# Substitutions in a minibinder against chromosome segregation protein SMC

The target is chromosome segregation protein SMC from Natronoarchaeaceae.

Target sequence: MGLGSTAKKVQKLADRAEQLYAQLKDVRERVISLERQVEESNERVSALETDSEKQLVLLKAIAEEQGIDADQVLADAAIDEAEDDTEDAESESSTDGDATNDADESDESAESGTPSADA

Starting binder: SISMEFPIATARVKIAHKEIEKEMAILDKAIAAGSPKSTIQTALINLLLAVFNFQNNLAIYKIVIKEAKKEKKKRKKKAKKKLGGNN

Co-folded model of the target and the binder:
């Protein structure tokens, strides 16, 4: 039960952090491209959300190995955000997202895909 | 045009991701330096919060785009209805 297990845990932490760093570089490239493609930004954002969720899962695993209660940290952050929202009761997040007119929206997306030549 | 809401939402996503990269670099330096566990834990907490903030800004960006699409669709329906009435 020596000090060697601590050194191995630090090395494992370094290896996982490097994996996360590589994934962050890929996300950076796609975040930059958001500025250039306004019409297709919704699909790009959904892809970024998916990749960010994968990164969060990896990061939570790393943090918990280091003795952090990752879920508690994020819960506290969510509470802090909710207190910020109390002043503005209508934060638009209450729109239920895609509860209304969802069927129509899927039909109309093809129309906005036309080239911007008319602009 | 929806020019002001979209650039602001885009800039917030960009800034949030830059904060993730900053916190990741701090963590990477702390690991490479063999920093104390408390230093590594602090860097990990800050990185968790940066990722959380990034996800929140992505959600806001998605709402901004969805609202812009709804307004465009609404204007098209009104214009089409007006033209059909004249025929």
């Amino acid at each position: 039960m020596g000090l060697g297990s601590t050194a191995k845990k630090v090395q494992k932490l370094a290896d996982r952090a490097e994996q996360l760093y590589a994934q962050l570089k890929d996300v950076r490239e796609r975040v930059i491209s958001l500025e250039r493609q306004v019409e297709e930004s919704n699909e790009r954002v959904s892809a970024l959300e998916t990749d960010s969720e994968k990164q969060l899962v990896l990061l939570k695993a790393i943090a918990e190995e280091q003795g952090i209660d990752a879920d508690q940290v994020l819960a506290d952050a969510a509470i802090d955000e909710a207190e910020d929202d109390t002043e503005d009761a209508e934060s638009e997040s209450s729109t239920d997202g895609d509860a209304t007119n969802d069927a129509d929206e899927s039909d109309e997306s093809a129309e906005s895909g036309t080239p911007s030549a008319d602009a | 045009s929806i020019s002001m809401e979209f650039p602001i939402a885009t800039a917030r996503v960009k800034i949030a991701h830059k904060e993730i990269e900053k916190e990741m670099a701090i963590l990477d330096k702390a690991i490479a330096a063999g920093s104390p566990k408390s230093t590594i834990q602090t860097a990990l907490i800050n990185l968790l919060l940066a990722v959380f903030n990034f996800q929140n800004n992505l959600a806001i960006y998605k709402i901004v785009i969805k609202e812009a699409k709804k307004e465009k669709k609404k204007r098209k329906k009104k214009a089409k209805k007006k033209l059909g009435g004249n025929n």

All structures here are computed, so every effect on binding is a prediction rather than a measurement.

1. The Lys37→Leu, Leu48→Tyr, Leu58→Asn mutant should bind less avidly than the starting binder, which remains the incumbent. Originally, binder Lys37 touches target Gln66, binder Leu48 meets target Leu59 and Ala70, and binder Leu58 lies against target Leu48 and Glu49. The mutant cannot be placed reliably, so its contacts offer no explanation.

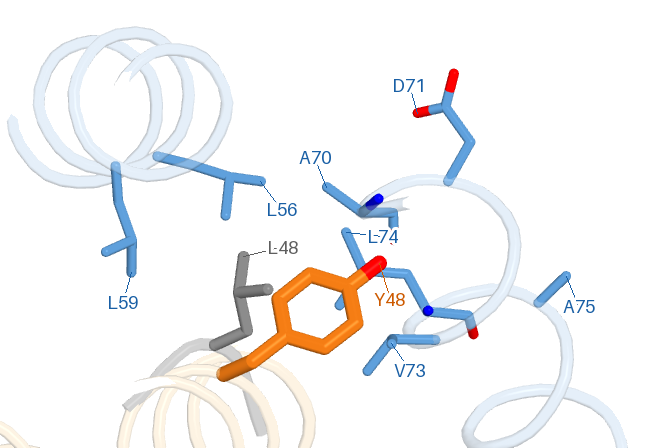
Leu48→Tyr overlaid on the earlier pose, with the old side chain gray, the new one orange, and target residues including Leu59, Ala70 and Leu74 blue. In every panel, a dashed line is a polar contact in that particular model; the text counts only contacts that most of the models share.

2. Together, Ser3→Leu, Ile65→Tyr and Lys72→Leu probably improve binding greatly, and all are carried forward. Ile65 touches target Ser41 and Asn42, whereas tyrosine reaches Val38 and hydrogen-bonds to Glu39 and Asn42. Lys72 only grazes target Glu39, while leucine settles against Leu34, Glu35 and Val38, plausibly burying nonpolar surface. Position 3 makes no lasting contact. The binder shifts, giving up its Lys14 salt bridge to target Glu35.

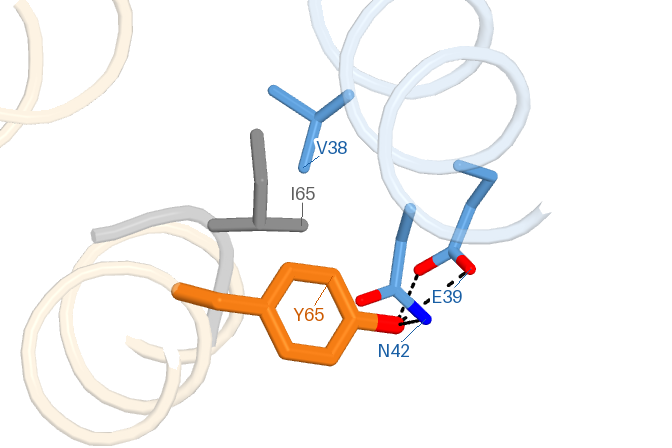
Ile65→Tyr in the new pose, beside target Val38, Glu39 and Asn42.

3. The reversions Tyr65→Ile and Leu72→Lys are predicted to be strongly unfavorable. The tyrosine's hydrogen bonds and the leucine's packing disappear, and the binder moves again. Since its Leu3 stays, the earlier gain appears to come from position 65, position 72 or both.

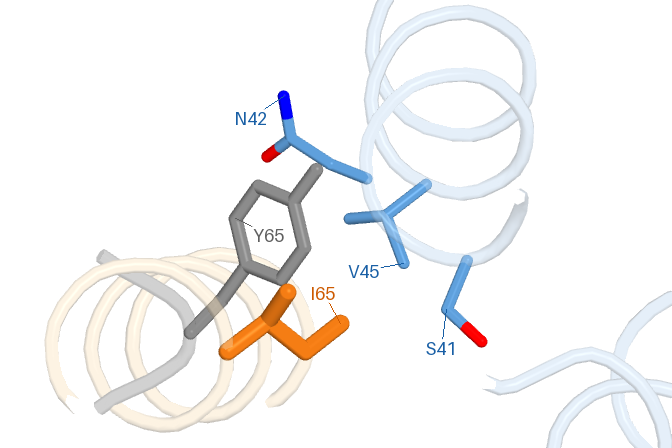
Tyr65→Ile near target Ser41, Asn42 and Val45.

4. Bearing Gln41→Ile, Lys69→Asn and Ala79→Ile, the binder is expected to bind less strongly. Ile41 still touches target Ile68 but cannot hydrogen-bond to the Gln66 backbone, and Asn69 loses the salt bridge to target Glu39. Ile79 adds target Val27 to its Arg28 contact, which may be too little to offset those polar losses.

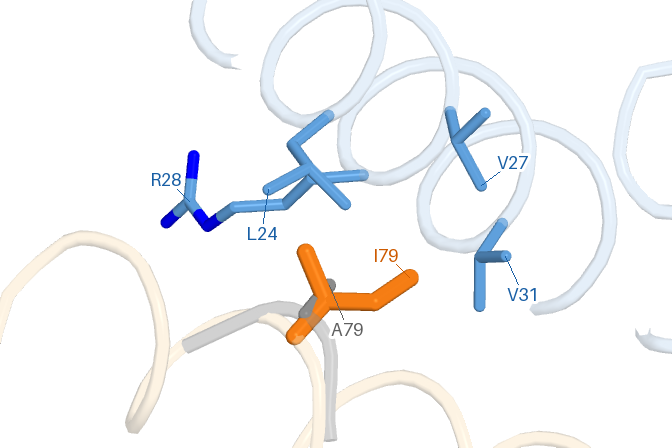
Ala79→Ile among target Leu24, Val27, Arg28 and Val31.

5. The Val51→Leu, Phe54→Met mutant has higher predicted affinity and becomes the incumbent. Leu51 retains valine's contacts with target Ser52, Leu56 and Leu59 and extends to target Gln55. Met54 only skims target Leu48 and Ser52, where phenylalanine packs. Meanwhile, binder Gln55 gains a hydrogen bond to target Ser52. Leucine's longer reach may help, but neither substitution is tested alone.

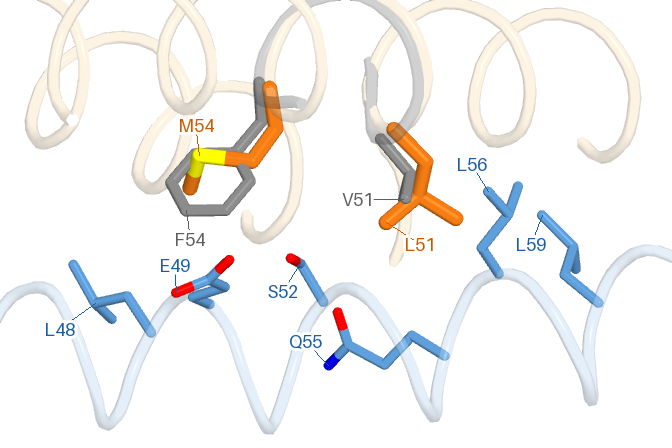
Val51→Leu and Phe54→Met facing target Leu48, Ser52, Gln55, Leu56 and Leu59.

6. For Leu48→Val, Leu58→Phe and Tyr61→Ile, modeled binding is far weaker than the incumbent's. No dependable complex emerges. Beforehand, binder Leu48 meets target Leu59, Lys60 and Ala70, binder Leu58 touches target Glu49, and binder Tyr61 hydrogen-bonds to target Asn42. Isoleucine cannot supply that bond, though any of the substitutions could be responsible.

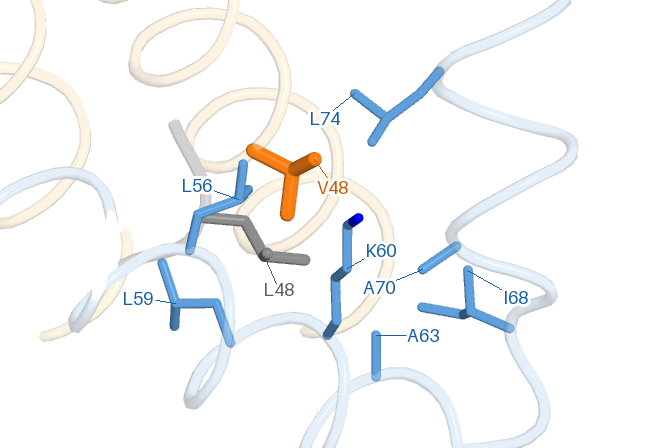
Leu48→Val near target Leu56, Leu59, Lys60 and Ala70.

7. The Ile45→Val, Tyr61→Leu mutant should bind far less avidly than the incumbent. Its placement is also uncertain. Valine shortens a side chain resting on target Ile68 and Val73, while leucine removes the ring and hydroxyl that engage target Val45 and Asn42. Another loss with an aliphatic residue at binder position 61 suggests that its hydrogen bond matters.

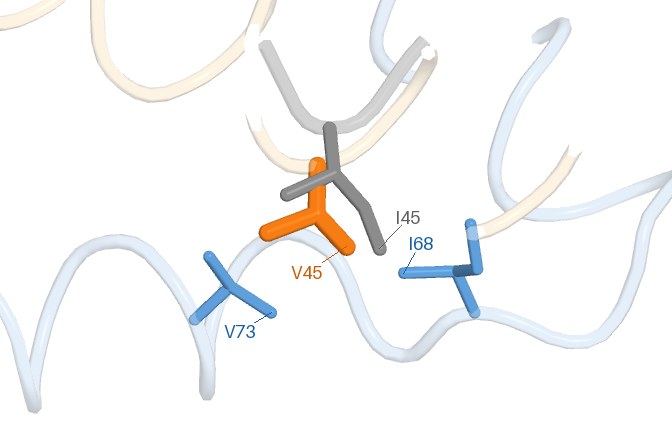
Ile45→Val beside target Ile68 and Val73.

8. Combining Met24→Ser with Lys73→Arg probably makes little difference to binding, and the incumbent stays. Met24 merely brushes target Gln55, as Lys73 does target Glu35. Neither replacement holds a contact, but there seems to be little to lose.

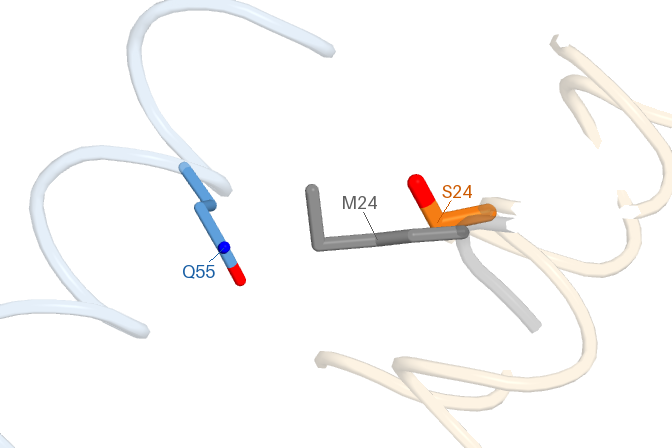
Met24→Ser opposite target Gln55.

9. The predicted effect of Leu49→Met, Leu51→Pro and Tyr65→Phe is unfavorable. Position 49 trades target Val73 for Ala77. Pro51 retains only target Leu56 and, lacking a backbone NH, may distort the binder's second helix. Phe65 still meets target Val38 and Asn42 but has no hydroxyl for bonding to Glu39 and Asn42.

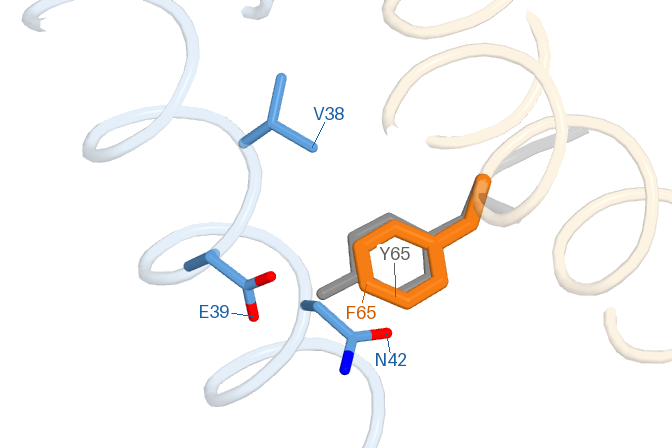
Tyr65→Phe against target Val38, Glu39 and Asn42.

10. With Met54→Phe, Asn56→Pro and Leu83→Lys, the binder should bind less strongly. Phe54 restores packing against target Leu48 and Ser52, but Pro56 loses the hydrogen bond to target Glu81 and may strain its own helix. Leu83 spans target Tyr21, Leu24, Lys25 and Arg28, whereas lysine keeps only Tyr21. The binder also changes position.

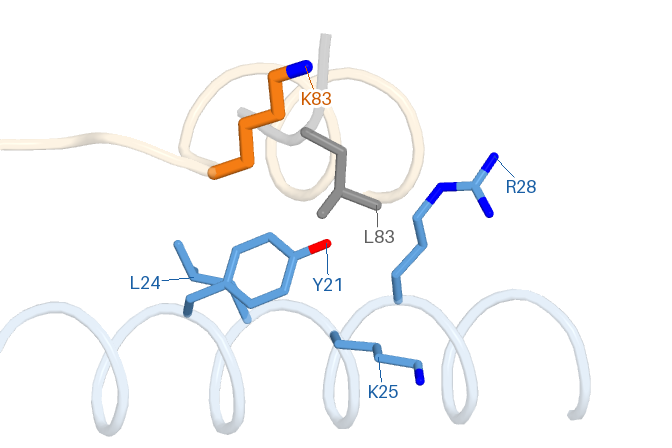
Leu83→Lys beside target Tyr21, Leu24, Lys25 and Arg28.

11. The Gln55→Ser, Leu58→Ser, Leu72→Glu mutant has much lower predicted affinity than the incumbent. It has no trustworthy bound arrangement. The serines shorten side chains that hydrogen-bond to target Ser52 and touch target Glu49, respectively. Glu72 would put a negative charge beside target Glu35 and the nonpolar Leu34 and Val38, a likely mismatch.

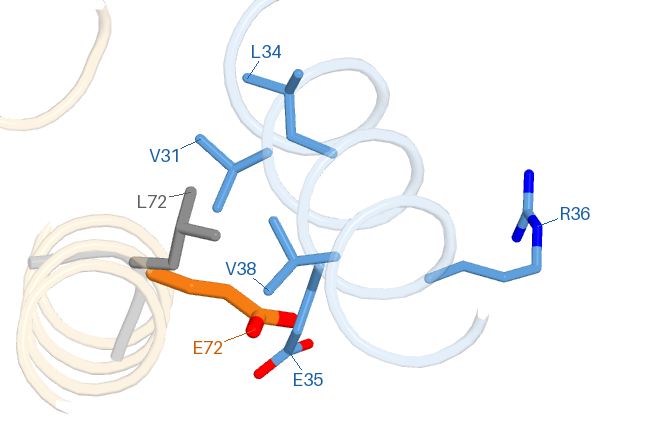
Leu72→Glu overlaid on the earlier pose near target Leu34, Glu35 and Val38.

12. For Phe52→Ser, Gln55→Lys and Leu83→Lys, computed binding is weaker than the incumbent's. Ser52 gives up most of phenylalanine's packing against target Leu74, Ala77 and Ala78, and Lys55 loses the hydrogen bond to target Ser52. Lys83 disengages, perhaps repelled by target Lys25 and Arg28.

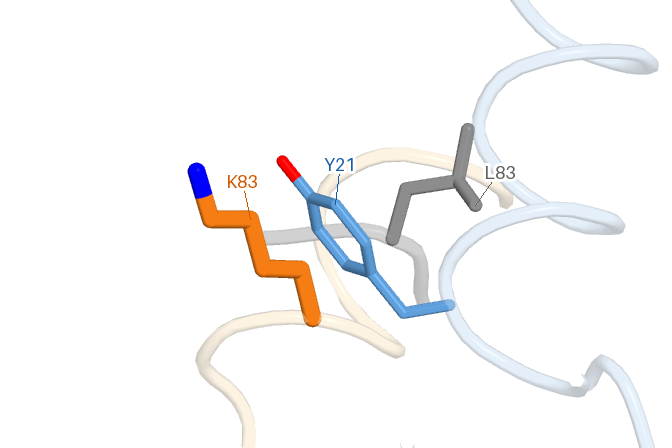
Leu83→Lys in the new pose, with target Tyr21.

13. The Leu44→Gln, Tyr65→Arg, Arg75→Ala mutant should bind far less avidly than the incumbent. Glutamine brings polarity where leucine meets target Ile62, Gln66 and Ile68. Arg65 replaces the ring fitted against target Val38, Glu39 and Asn42, and Ala75 truncates a side chain touching target Val31. Without a reliable complex, the cause stays unresolved.

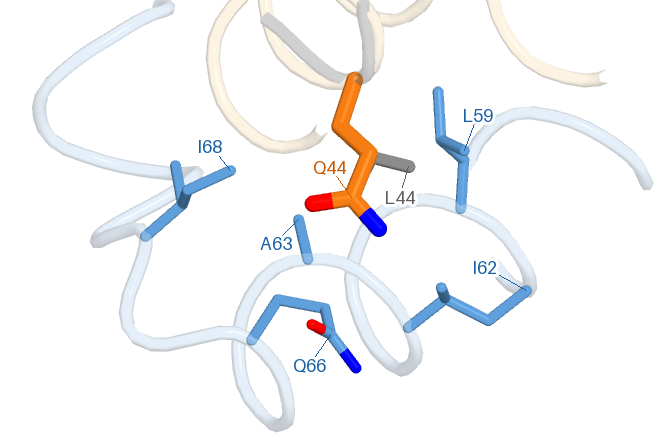
Leu44→Gln overlaid on the earlier pose near target Ile62, Gln66 and Ile68.

14. Together, Phe6→Ile, Leu48→Phe and Lys73→His probably impair binding. Ile6 keeps target Val38 but loses Ser41, and His73 makes no stable contact. Phe48 retains target Leu59 while exchanging Lys60 and Ala70 for Leu56, Leu74 and Ala77. The binder shifts, possibly to accommodate the ring, and its Gln41 lets go of target Gln66 and Ile68.

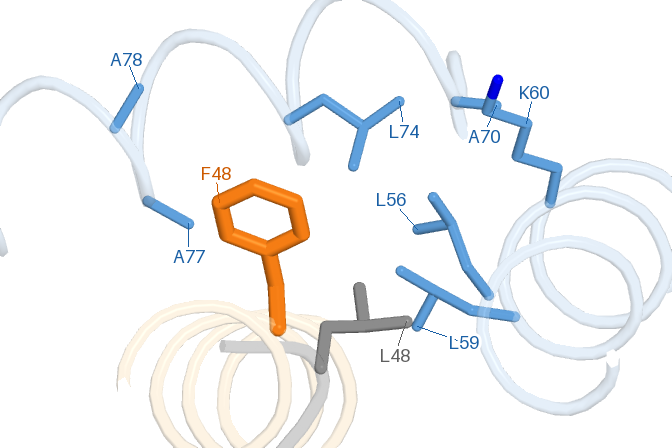
Leu48→Phe among target Leu56, Leu59, Ala70, Leu74 and Ala77.

15. Lys37→Arg, Leu47→Ala and Met54→Phe are predicted to be favorable together, and this mutant becomes the incumbent. Arg37 turns a glancing contact with target Gln66 into a hydrogen bond to its backbone. Ala47 still touches target Leu59, and Phe54 lies against target Leu48, Glu49 and Ser52. Phe54 also appears in mutant 10, so the loss there more likely reflects its companions.

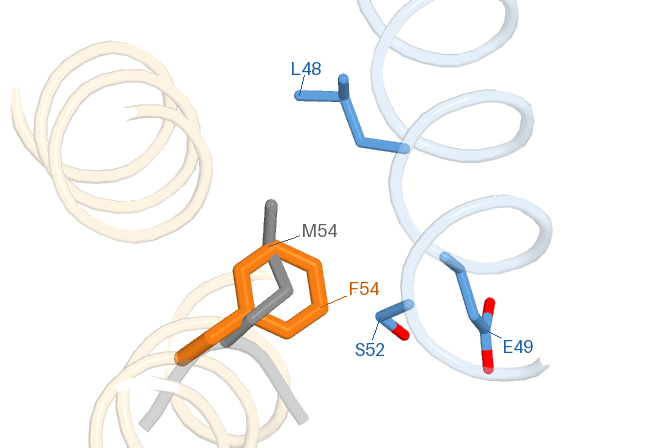
Met54→Phe facing target Leu48, Glu49 and Ser52.

16. Bearing Arg37→Lys, Arg75→Gln and Ala79→Leu, the binder should bind with roughly unchanged strength, so the incumbent stays. Lys37 loses the bond to target Gln66, Gln75 preserves contact with target Val31, and Leu79 adds target Val27. These effects may be small or may cancel.

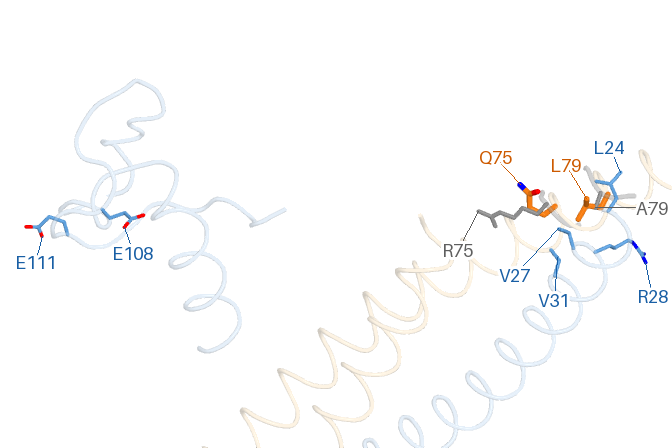
Ala79→Leu and Arg75→Gln near target Val27, Arg28 and Val31.

17. The Asn56→Glu, Tyr61→Gln, Glu71→Asn mutant has predicted affinity similar to the incumbent's and is not kept. Like tyrosine, Gln61 hydrogen-bonds to target Asn42 and touches Val45, suggesting that the ring is dispensable. Position 71 remains unengaged. Glu56 swaps a hydrogen bond to target Glu81 for a like-charge approach, and the contacts do not explain why this is tolerated.

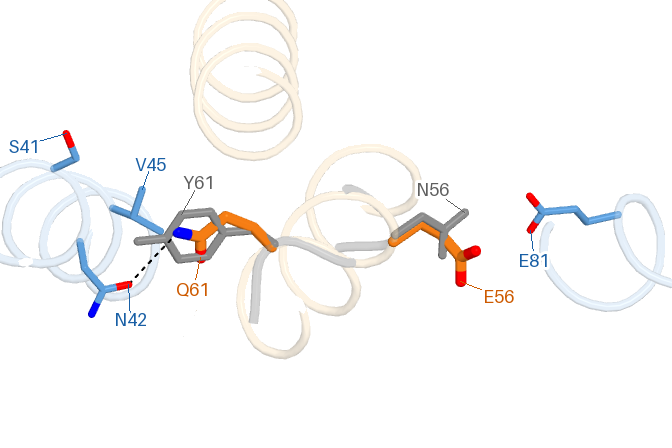
Tyr61→Gln and Asn56→Glu with target Ser41, Asn42, Val45 and Glu81.

18. For Ile40→Thr, Ala79→Tyr and Leu83→Val, modeled binding is on par with that of the incumbent, which is retained. Thr40 still touches target Gln66. Val83 holds target Tyr21, Leu24 and Lys25 but loses Arg28, while Tyr79 spreads across target Val27, Arg28 and Val31, possibly compensating.

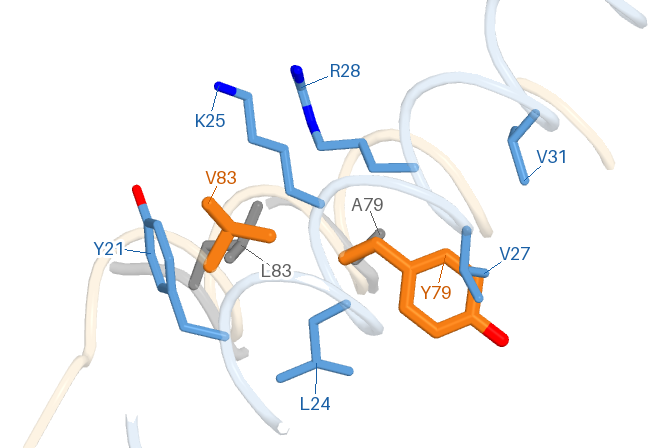
Leu83→Val and Ala79→Tyr along target Tyr21, Leu24, Val27, Arg28 and Val31.

The best design overall is mutant 15, predicted to bind far better than the start. It carries Ser3→Leu, Lys37→Arg, Leu47→Ala, Val51→Leu, Ile65→Tyr and Lys72→Leu, with the original Phe54 restored.

Final binder: SILMEFPIATARVKIAHKEIEKEMAILDKAIAAGSPRSTIQTALINALLALFNFQNNLAIYKIVYKEAKKELKKRKKKAKKKLGGNN

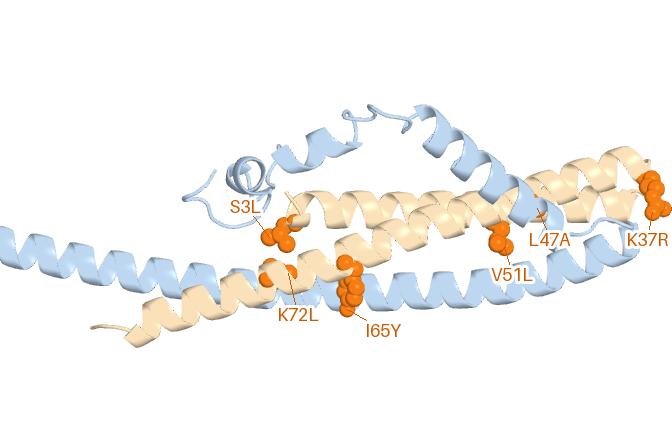
The final complex, with the target pale blue, the binder pale orange, and side chains that differ from the start as orange spheres.

The predictions favor a long nonpolar face on the binder's second helix, interspersed with hydrogen bonds. The clearest support is for binder Tyr65 and Leu72 as a pair: a hydroxyl-bearing ring for target Glu39 and Asn42, and an aliphatic side chain for target Leu34 and Val38.

Other preferences are less certain because the substitutions come in groups. On the binder, the predictions favor leucines at 44, 48, 51 and 58, phenylalanine at 52, and a nonpolar residue at 83. They also favor tyrosine or glutamine at 61 to bond with target Asn42, a donor at 41 for the target Gln66 backbone, and a positive charge at 69 facing target Glu39. Binder positions 40, 54 and 79 appear more permissive.

The changes to avoid, on these predictions, are proline within the binder's second helix, charged residues at 72, lysine at 83, purely aliphatic residues at 61, and aromatic or shorter replacements for its Leu48.